Student: The target is an RNase H type-1 domain-containing protein from Fagaceae: MQNWKPPTGQLYKLNFDAATFENGSGIGAVIRNAAEEVMVALSARGAVVVDSEEAEALACRKALEFAIDAGFSELIVEGDNAMVIKAVSSSSPNWSRLGVIYDDIGCLAAGLRYVVFNCIRRSANSVAHSLAHYATVLDEKIVWLEDSPPPARDALYFDSFVING
The starting minibinder is: MSEVLFLLTWDQSDDLAEALLLDRIEKDVPSVIFVVPEEDDEEEDEGIWRIQSEMSEEELKEFVENFLQ

Predicted structure:
């Protein structure tokens, strides 16, 4: 079982996740510092998707846009990044149906100046997961600034307890 | 312009990726680092990097070796 680990020093970690609903998707994102403090968090409804790969790709793109809009340029991005990493590691153009989304992600990554993309398992991503699922009850996105998002309170507590307990 | 680095390793890749990013920040070299997920199949060589940057393979190997000591 993988547990969430805070970043080192002045770095920030961006965790993102997606959820799929009958008539849409949910996107969750959170940025935390080395002290495990929430800097910003997002819960938003996304588009109707064909599958979980599309949902995750759209969530990654949205999370990067969110981080850039919030002024972050030094990030460790954690989520289900396997397909993104595979797509950008190819030396040929990405001809998949999601290629445009992956191209957008690459462009956004270049705009962040210093970024790491790392894959993590769901057990290390529970805060983002909670935010993504909360989106099912939303009409409008919610952004939290330097405040713990209530929908992820238990997940935030769990991450901190495992690290410190 | 950003350098693009692929980190190919079985172990300690998260810690190495952070160290590498901090090194790029210190040197003021914008960088995107992708930690390639481990595969079930055997890896040819641990610590092999695929890079698209001005950092040579020799420099990258030296960085990895110093981190792993």
């Amino acid at each position: 079982m993988q547990n969430w680990k805070p970043p080192t020093g002045q770095l920030y970690k961006l965790n993102f996740d997606a959820a799929t609903f009958e008539n849409g998707s949910g996107i969750g994102a959170v940025i935390r510092n080395a002290a495990e403090e929430v800097m910003v968090a997002l819960s938003a409804r996304g588009a109707v998707v064909v599958d979980s790969e599309e949902a995750e790709a759209l969530a990654c793109r949205k999370a990067l846009e969110f981080a850039i809009d919030a002024g972050f340029s030094e990030l460790i991005v954690e989520g289900d990044n396997a397909m993104v990493i595979k797509a950008v590691s190819s030396s040929s153009p990405n001809w998949s149906r999601l290629g445009v989304i992956y191209d957008d992600i690459g462009c956004l990554a270049a705009g962040l100046r210093y970024v790491v993309f790392n894959c993590i398992r769901r057990s290390a991503n529970s805060v983002a997961h909670s935010l993504a699922h909360y989106a099912t009850v939303l009409d409008e996105k919610i952004v939290w600034l330097e405040d713990s998002p209530p929908p992820a309170r238990d997940a935030l507590y769990f991450d901190s307890f495992v690290i410190n307990g | 312009m950003s350098e693009v680095l692929f980190l190919l390793t079985w172990d300690q890749s998260d810690d190495l990726a952070e160290a590498l990013l901090l090194d790029r920040i210190e040197k003021d070299v914008p960088s995107v680092i992708f930690v390639v997920p481990e595969e079930d199949d055997e890896e040819e060589d641990e610590g092999i990097w695929r890079i698209q940057s001005e950092m040579s393979e020799e420099e990258l190997k030296e960085f990895v070796e110093n981190f792993l000591q």
All structures and binding effects here come from computer prediction, not from experiment.

The first candidate combines Ala17→Arg and Val35→Met. The binder's Ala17 rests on target Val116, while its Val35 pairs backbones with target Phe117 and touches Asn118. Does this compromise predicted binding?

Tutor: Yes, severely, and no reliable pose emerges. Longer side chains may crowd the target's strand, but neither replacement can be blamed individually.

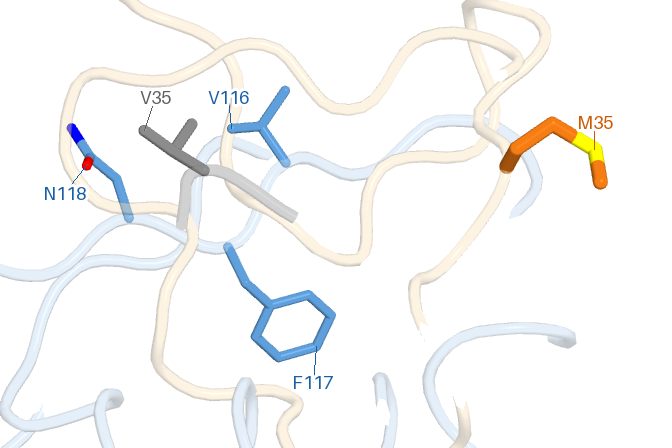
Val35→Met laid onto the earlier pose near Val116, Phe117 and Asn118, with the old side chain gray, the new one orange and target residues blue. Dashes in these pictures mark polar contacts in a single prediction; a bond that most other predictions lack is treated as absent in the text.

Student: The binder's helical Leu21 lies against target Tyr114, Val115 and Val116. How does predicted affinity change with Leu21→Pro?

Tutor: It falls sharply, leaving the pose uncertain. Proline probably sacrifices hydrophobic contact and distorts the helix.

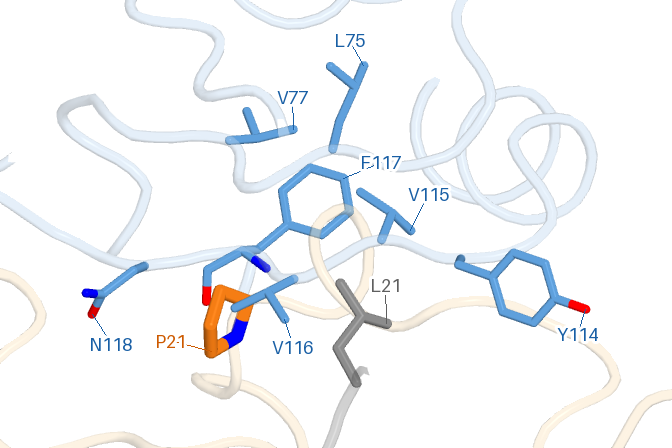
Leu21→Pro on the earlier pose, near target Tyr114, Val115 and Val116.

Student: Glu18, on the same helix, hydrogen-bonds to target Thr8 and touches Leu11 and Ile76. Is modelled binding worse or better with Glu18→Lys?

Tutor: Much worse, with no dependable placement. Lysine cannot accept hydrogen bonds as the carboxylate does, which likely matters at Thr8.

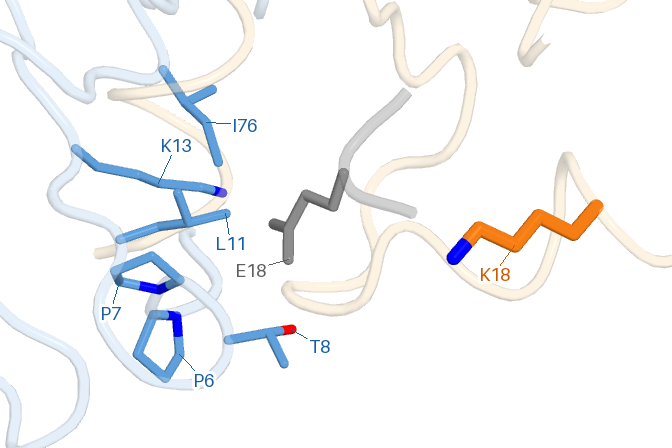
Glu18→Lys on the earlier pose, near target Thr8, Leu11 and Ile76.

Student: The binder's loop residue Glu39 has no lasting target contact. Would Glu39→Asp be expected to mature affinity?

Tutor: No, it stays about flat. Aspartate forms a salt bridge with target Lys86, but binder Phe34 loses target Ile85, perhaps offsetting it. The starting sequence remains the best design so far.

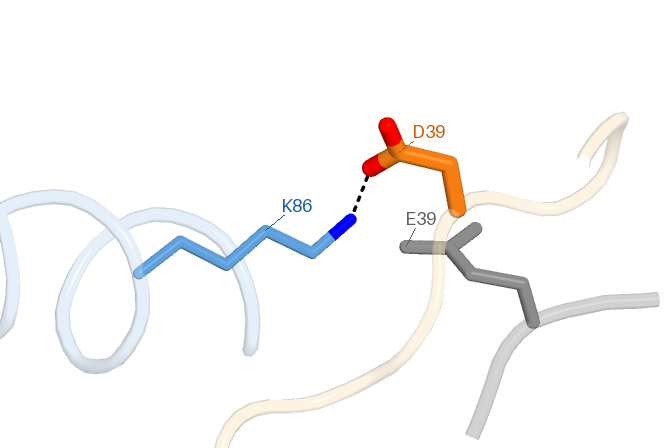
Glu39→Asp beside target Lys86.

Student: The binder's Asp28 makes a salt bridge with target Arg113 and a hydrogen bond with Tyr114. Its Phe34 contacts target Ile85, Val88 and Phe117. Is Asp28→Ile with Phe34→Asn a predicted upgrade or downgrade?

Tutor: A large downgrade, without a trustworthy pose. Losing the charge pair, putting a polar group on a hydrophobic patch, or both could be responsible.

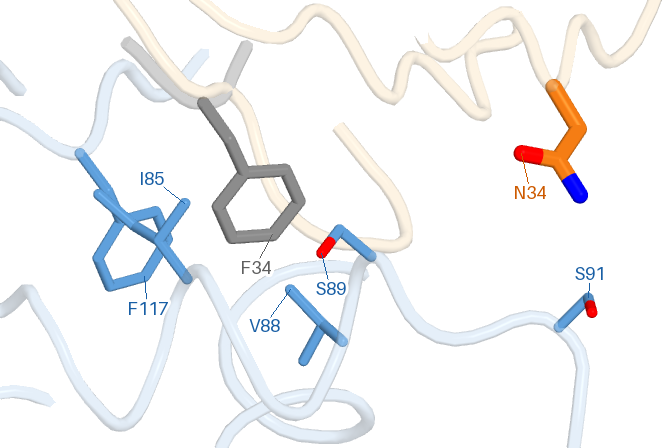
Phe34→Asn on the earlier pose, near target Ile85, Val88 and Phe117.

Student: The binder's strand residue Ser31 makes backbone hydrogen bonds with target Arg113 and Val115. Does Ser31→Trp compromise predicted binding?

Tutor: No, it improves it greatly and is carried forward. Trp31 retains only the Val115 pairing, while binder Trp10 gains target Gln2 and Cys119, and some other contacts fade. These shifts don't clearly explain the gain.

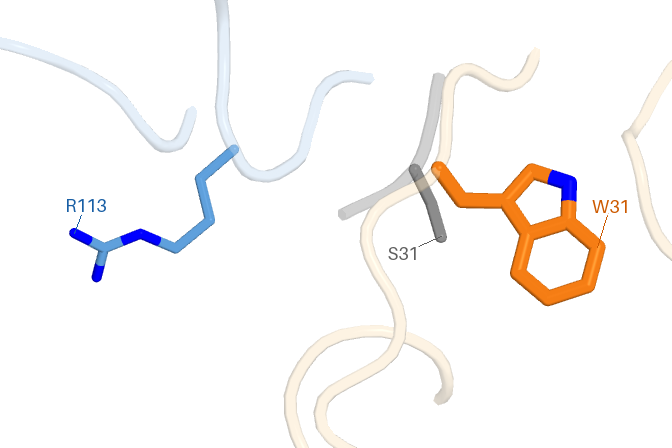
Ser31→Trp beside target Arg113.

Student: Arg50, on another binder strand, grazes target Lys86 and Ser89. What does Arg50→Tyr do to computed affinity?

Tutor: It holds roughly steady, so Arg50 stays. Tyrosine only brushes Lys86, suggesting a peripheral position.

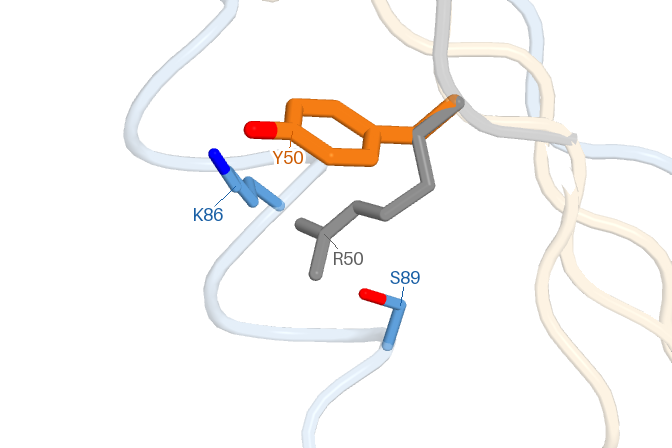
Arg50→Tyr near target Lys86 and Ser89.

Student: The binder's Gln52 hydrogen-bonds to the backbone of target Ser89. Is predicted binding worse or better with Gln52→Leu?

Tutor: Far worse, and the pose is unresolved. Leucine's side chain cannot form that bond, though this alone may not explain so large a drop.

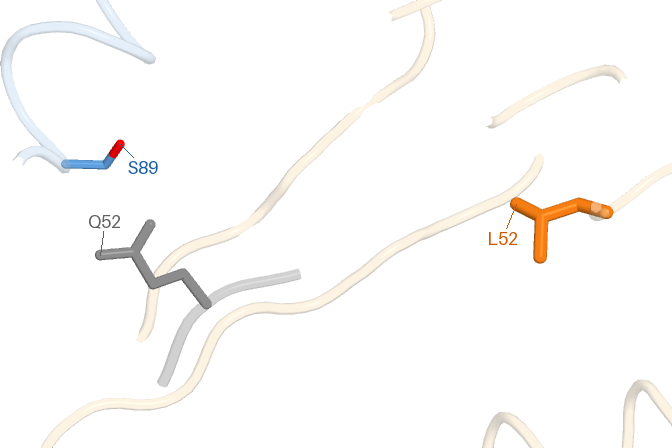
Gln52→Leu on the earlier pose, beside target Ser89.

Student: Glu18 still holds target Thr8, Leu11 and Ile76, and Asp28 hydrogen-bonds to target Tyr114. Would Glu18→His with Asp28→Met mature affinity in the model?

Tutor: No, it erodes badly, with no convincing pose. Both hydrogen-bonding carboxylates disappear, and their effects can't be separated.

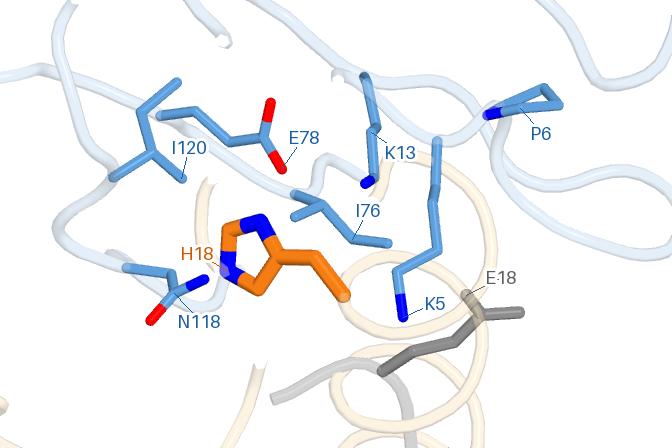
Glu18→His on the earlier pose, near target Lys5, Lys13 and Ile76.

Student: Back at Arg50, lightly touching target Lys86 and Ser89, is Arg50→Phe a predicted upgrade or downgrade?

Tutor: Neither; it's a sideways move and isn't kept. The ring settles against Lys86, but as with tyrosine, binder Trp31 and Pro37 lose backbone bonds to the target while Asp41 gains one.

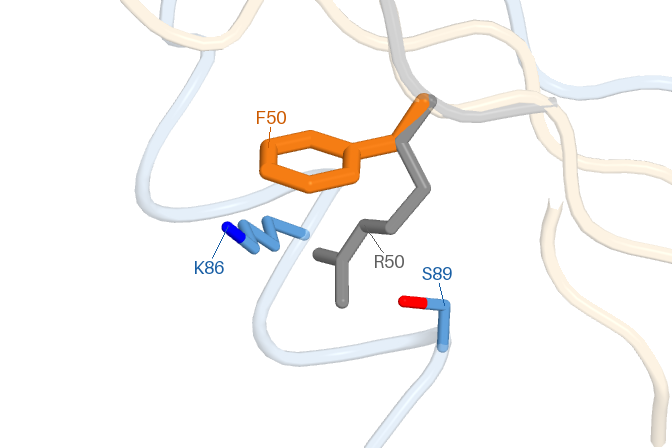
Arg50→Phe near target Lys86 and Ser89.

Student: Leu21 now touches target Ile76 as well as Tyr114, Val115 and Val116. Does Leu21→Lys compromise expected binding?

Tutor: Yes, heavily, and no firm pose remains. Lysine suits helices, so together with proline it suggests that this nonpolar patch needs a hydrophobic partner.

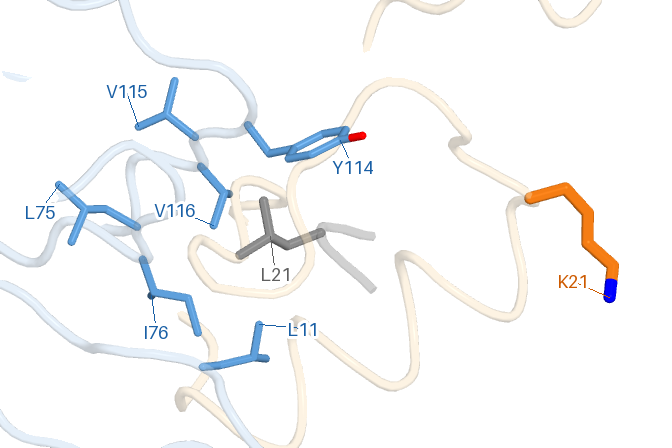
Leu21→Lys on the earlier pose, near target Ile76, Tyr114 and Val116.

Student: How does predicted affinity respond to Asp28→Ile alone, at the residue hydrogen-bonded to target Tyr114?

Tutor: It falls. Isoleucine scarcely reaches Tyr114, and the lost hydrogen bond is the likely cost. A pose survives, hinting that Phe34→Asn added to the earlier collapse, although that background differed.

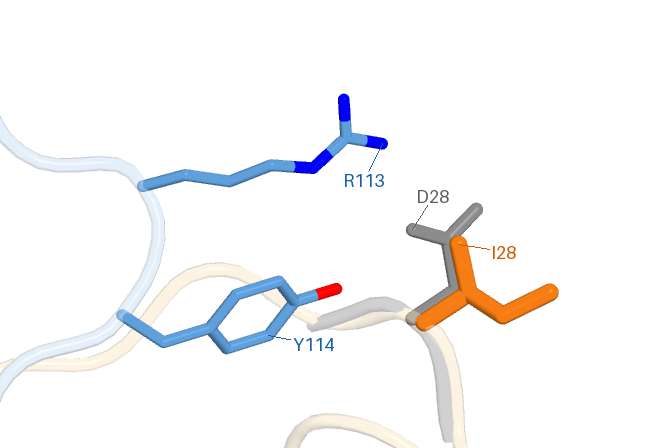
Asp28→Ile near target Arg113 and Tyr114.

Student: The binder's loop residue Glu43 skims target Arg121. Is modelled binding worse or better with Glu43→Asp?

Tutor: Essentially unchanged, so Glu43 stays. Aspartate keeps both the charge and the glancing contact.

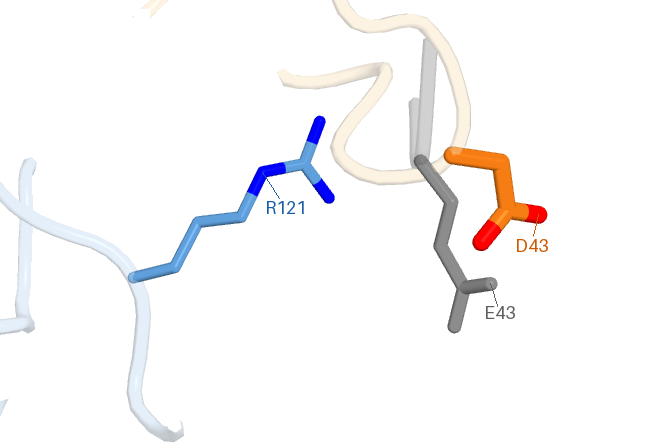
Glu43→Asp near target Arg121.

Student: In the binder's helix, Gln12 has no regular target contact, while Asp14 forms a salt bridge with target Lys13 but sits near negatively charged Glu78. Would Gln12→Glu with Asp14→Ile mature predicted affinity?

Tutor: Yes, and this becomes the best design so far. Ile14 nestles against target Gln2, Lys5 and Ile120, and binder Ser13 and Val35 gain hydrogen bonds to target Asn118. Better packing and less repulsion are plausible reasons. Glu12 makes no steady contact, but its share isn't isolated.

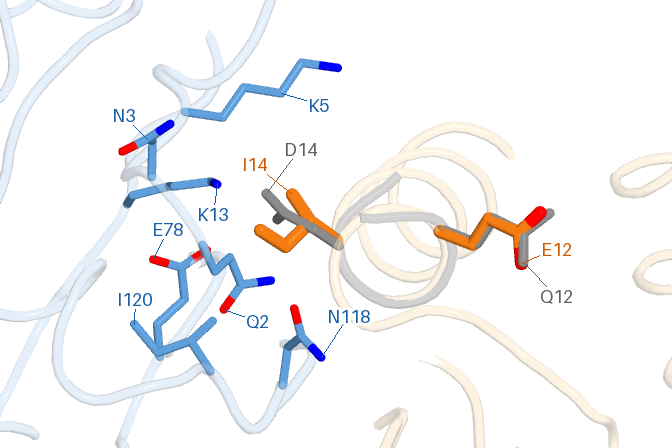
Asp14→Ile and Gln12→Glu near target Gln2, Lys5, Lys13, Glu78 and Ile120.

Student: The binder's Pro37 sits against target Ala82 and Cys119. Is Pro37→Glu a computed upgrade or downgrade?

Tutor: A downgrade. Glutamate loses Ala82 and only grazes Lys86 and Cys119. The compact nonpolar ring probably fits better.

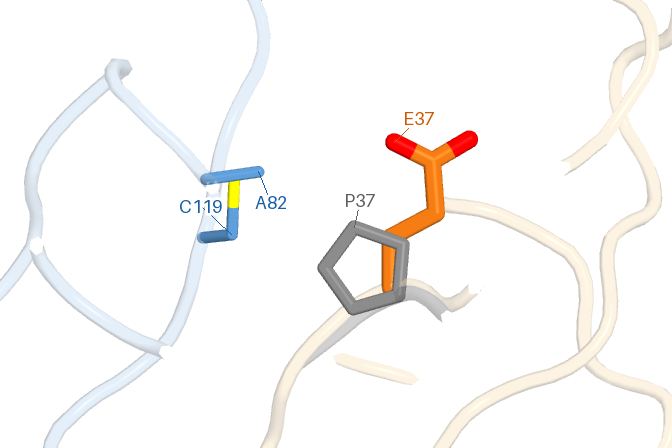
Pro37→Glu near target Ala82 and Cys119.

Student: The binder's loop residue Glu42 makes faint contact with target Arg121. Does Glu42→Lys compromise predicted binding?

Tutor: No, it roughly matches the best design so far and isn't adopted. Lys42 bonds to Arg121 through its backbone, which may be why charge matters little.

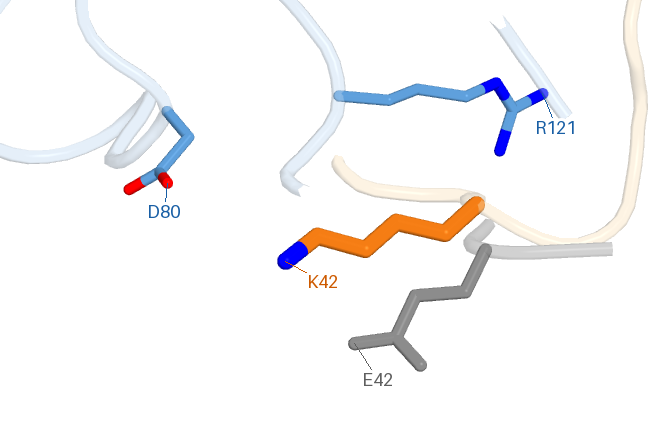
Glu42→Lys near target Asp80 and Arg121.

Student: Ala17 touches target Val116 and Asn118, while Asp28 engages target Arg113 and Tyr114. What happens to predicted affinity with Ala17→Glu plus Asp28→Gln?

Tutor: It plunges, leaving no credible pose. Glutamate may be too large for alanine's space, and glutamine cannot form the salt bridge. Either could contribute.

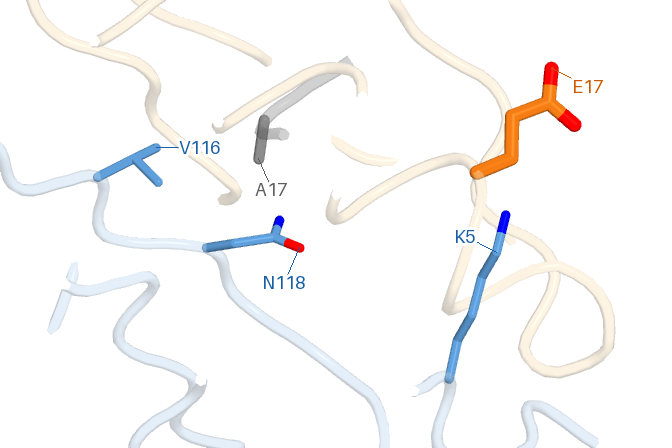
Ala17→Glu on the earlier pose, near target Lys5, Val116 and Asn118.

Student: Trp31 pairs its backbone with target Val115. Is modelled binding worse or better with Trp31→Ser?

Tutor: Better, and it is carried forward. Ser31 restores the backbone bond to target Arg113, and binder Arg24 meets target Tyr114. Tryptophan's earlier advantage apparently depends on the surrounding sequence or on prediction variability.

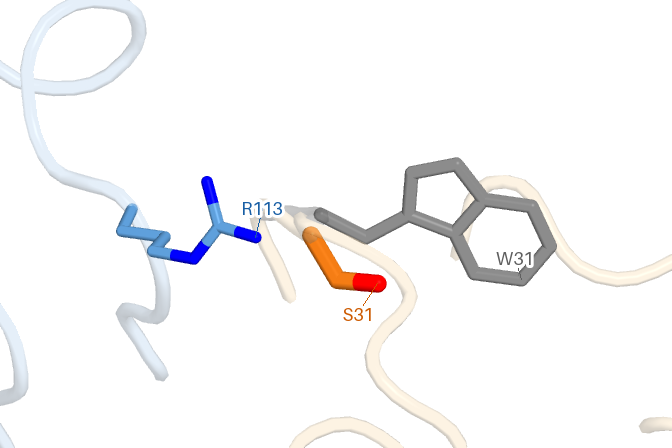
Trp31→Ser beside target Arg113.

Student: Phe34 contacts target Val88, Ser89 and Phe117, while the binder's loop residue Asp40 brushes target Ala82. Would Phe34→Leu with Asp40→Gln mature predicted affinity?

Tutor: No, it stays about level, so neither is kept. Leu34 meets target Ile85, Lys86, Ser89 and Phe117, and Gln40 hydrogen-bonds to the backbones of target Asp80 and Ala82. Leucine seems an adequate hydrophobic substitute, though Gln40 could mask a cost.

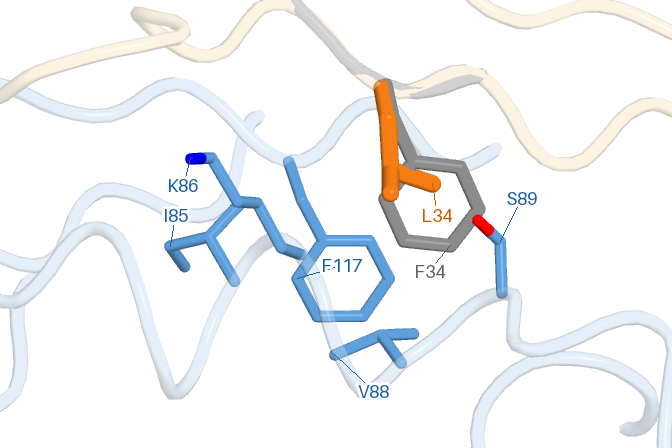
Phe34→Leu near target Ile85, Val88, Ser89 and Phe117.

Student: Which design is best overall?

Tutor: The one carrying Gln12→Glu and Asp14→Ile, with Ser31 restored. It has a confidently modelled interface and is predicted to bind far better than the start: MSEVLFLLTWDESIDLAEALLLDRIEKDVPSVIFVVPEEDDEEEDEGIWRIQSEMSEEELKEFVENFLQ

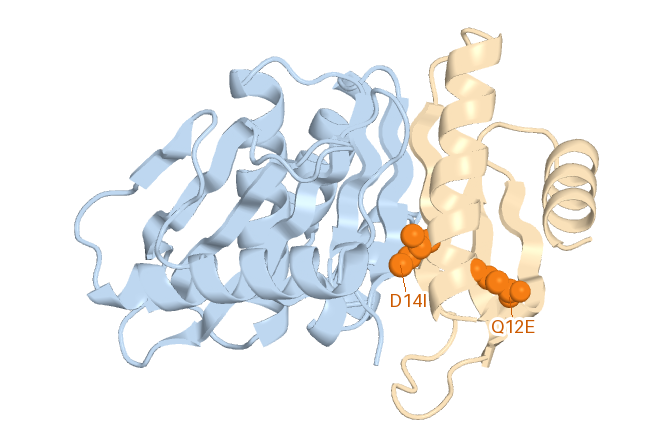
The final complex, with the target pale blue, the binder pale orange and side chains differing from the start as orange spheres.

Student: What does this target want from a binder?

Tutor: The predictions favor a strand, at binder positions 31 to 35, that pairs backbones with the target from Arg113 to Cys119, with a helix alongside. They favor hydrophobic residues at binder position 21, against target Tyr114 to Val116, and at 34, near target Val88 and Phe117, plus proline at 37. Isoleucine at 14 and a small residue at 17 also look preferable, though those positions change only in paired replacements.

The favored polar anchors are binder Glu18 for target Thr8, Asp28 for target Arg113 and Tyr114, and Gln52 for target Ser89. Binder positions 39, 42, 43 and 50 tolerate the replacements tried, with little gain. The predictions argue against removing those anchors, putting proline or lysine at 21 or glutamate at 37, and, more tentatively, placing long charged side chains at 17.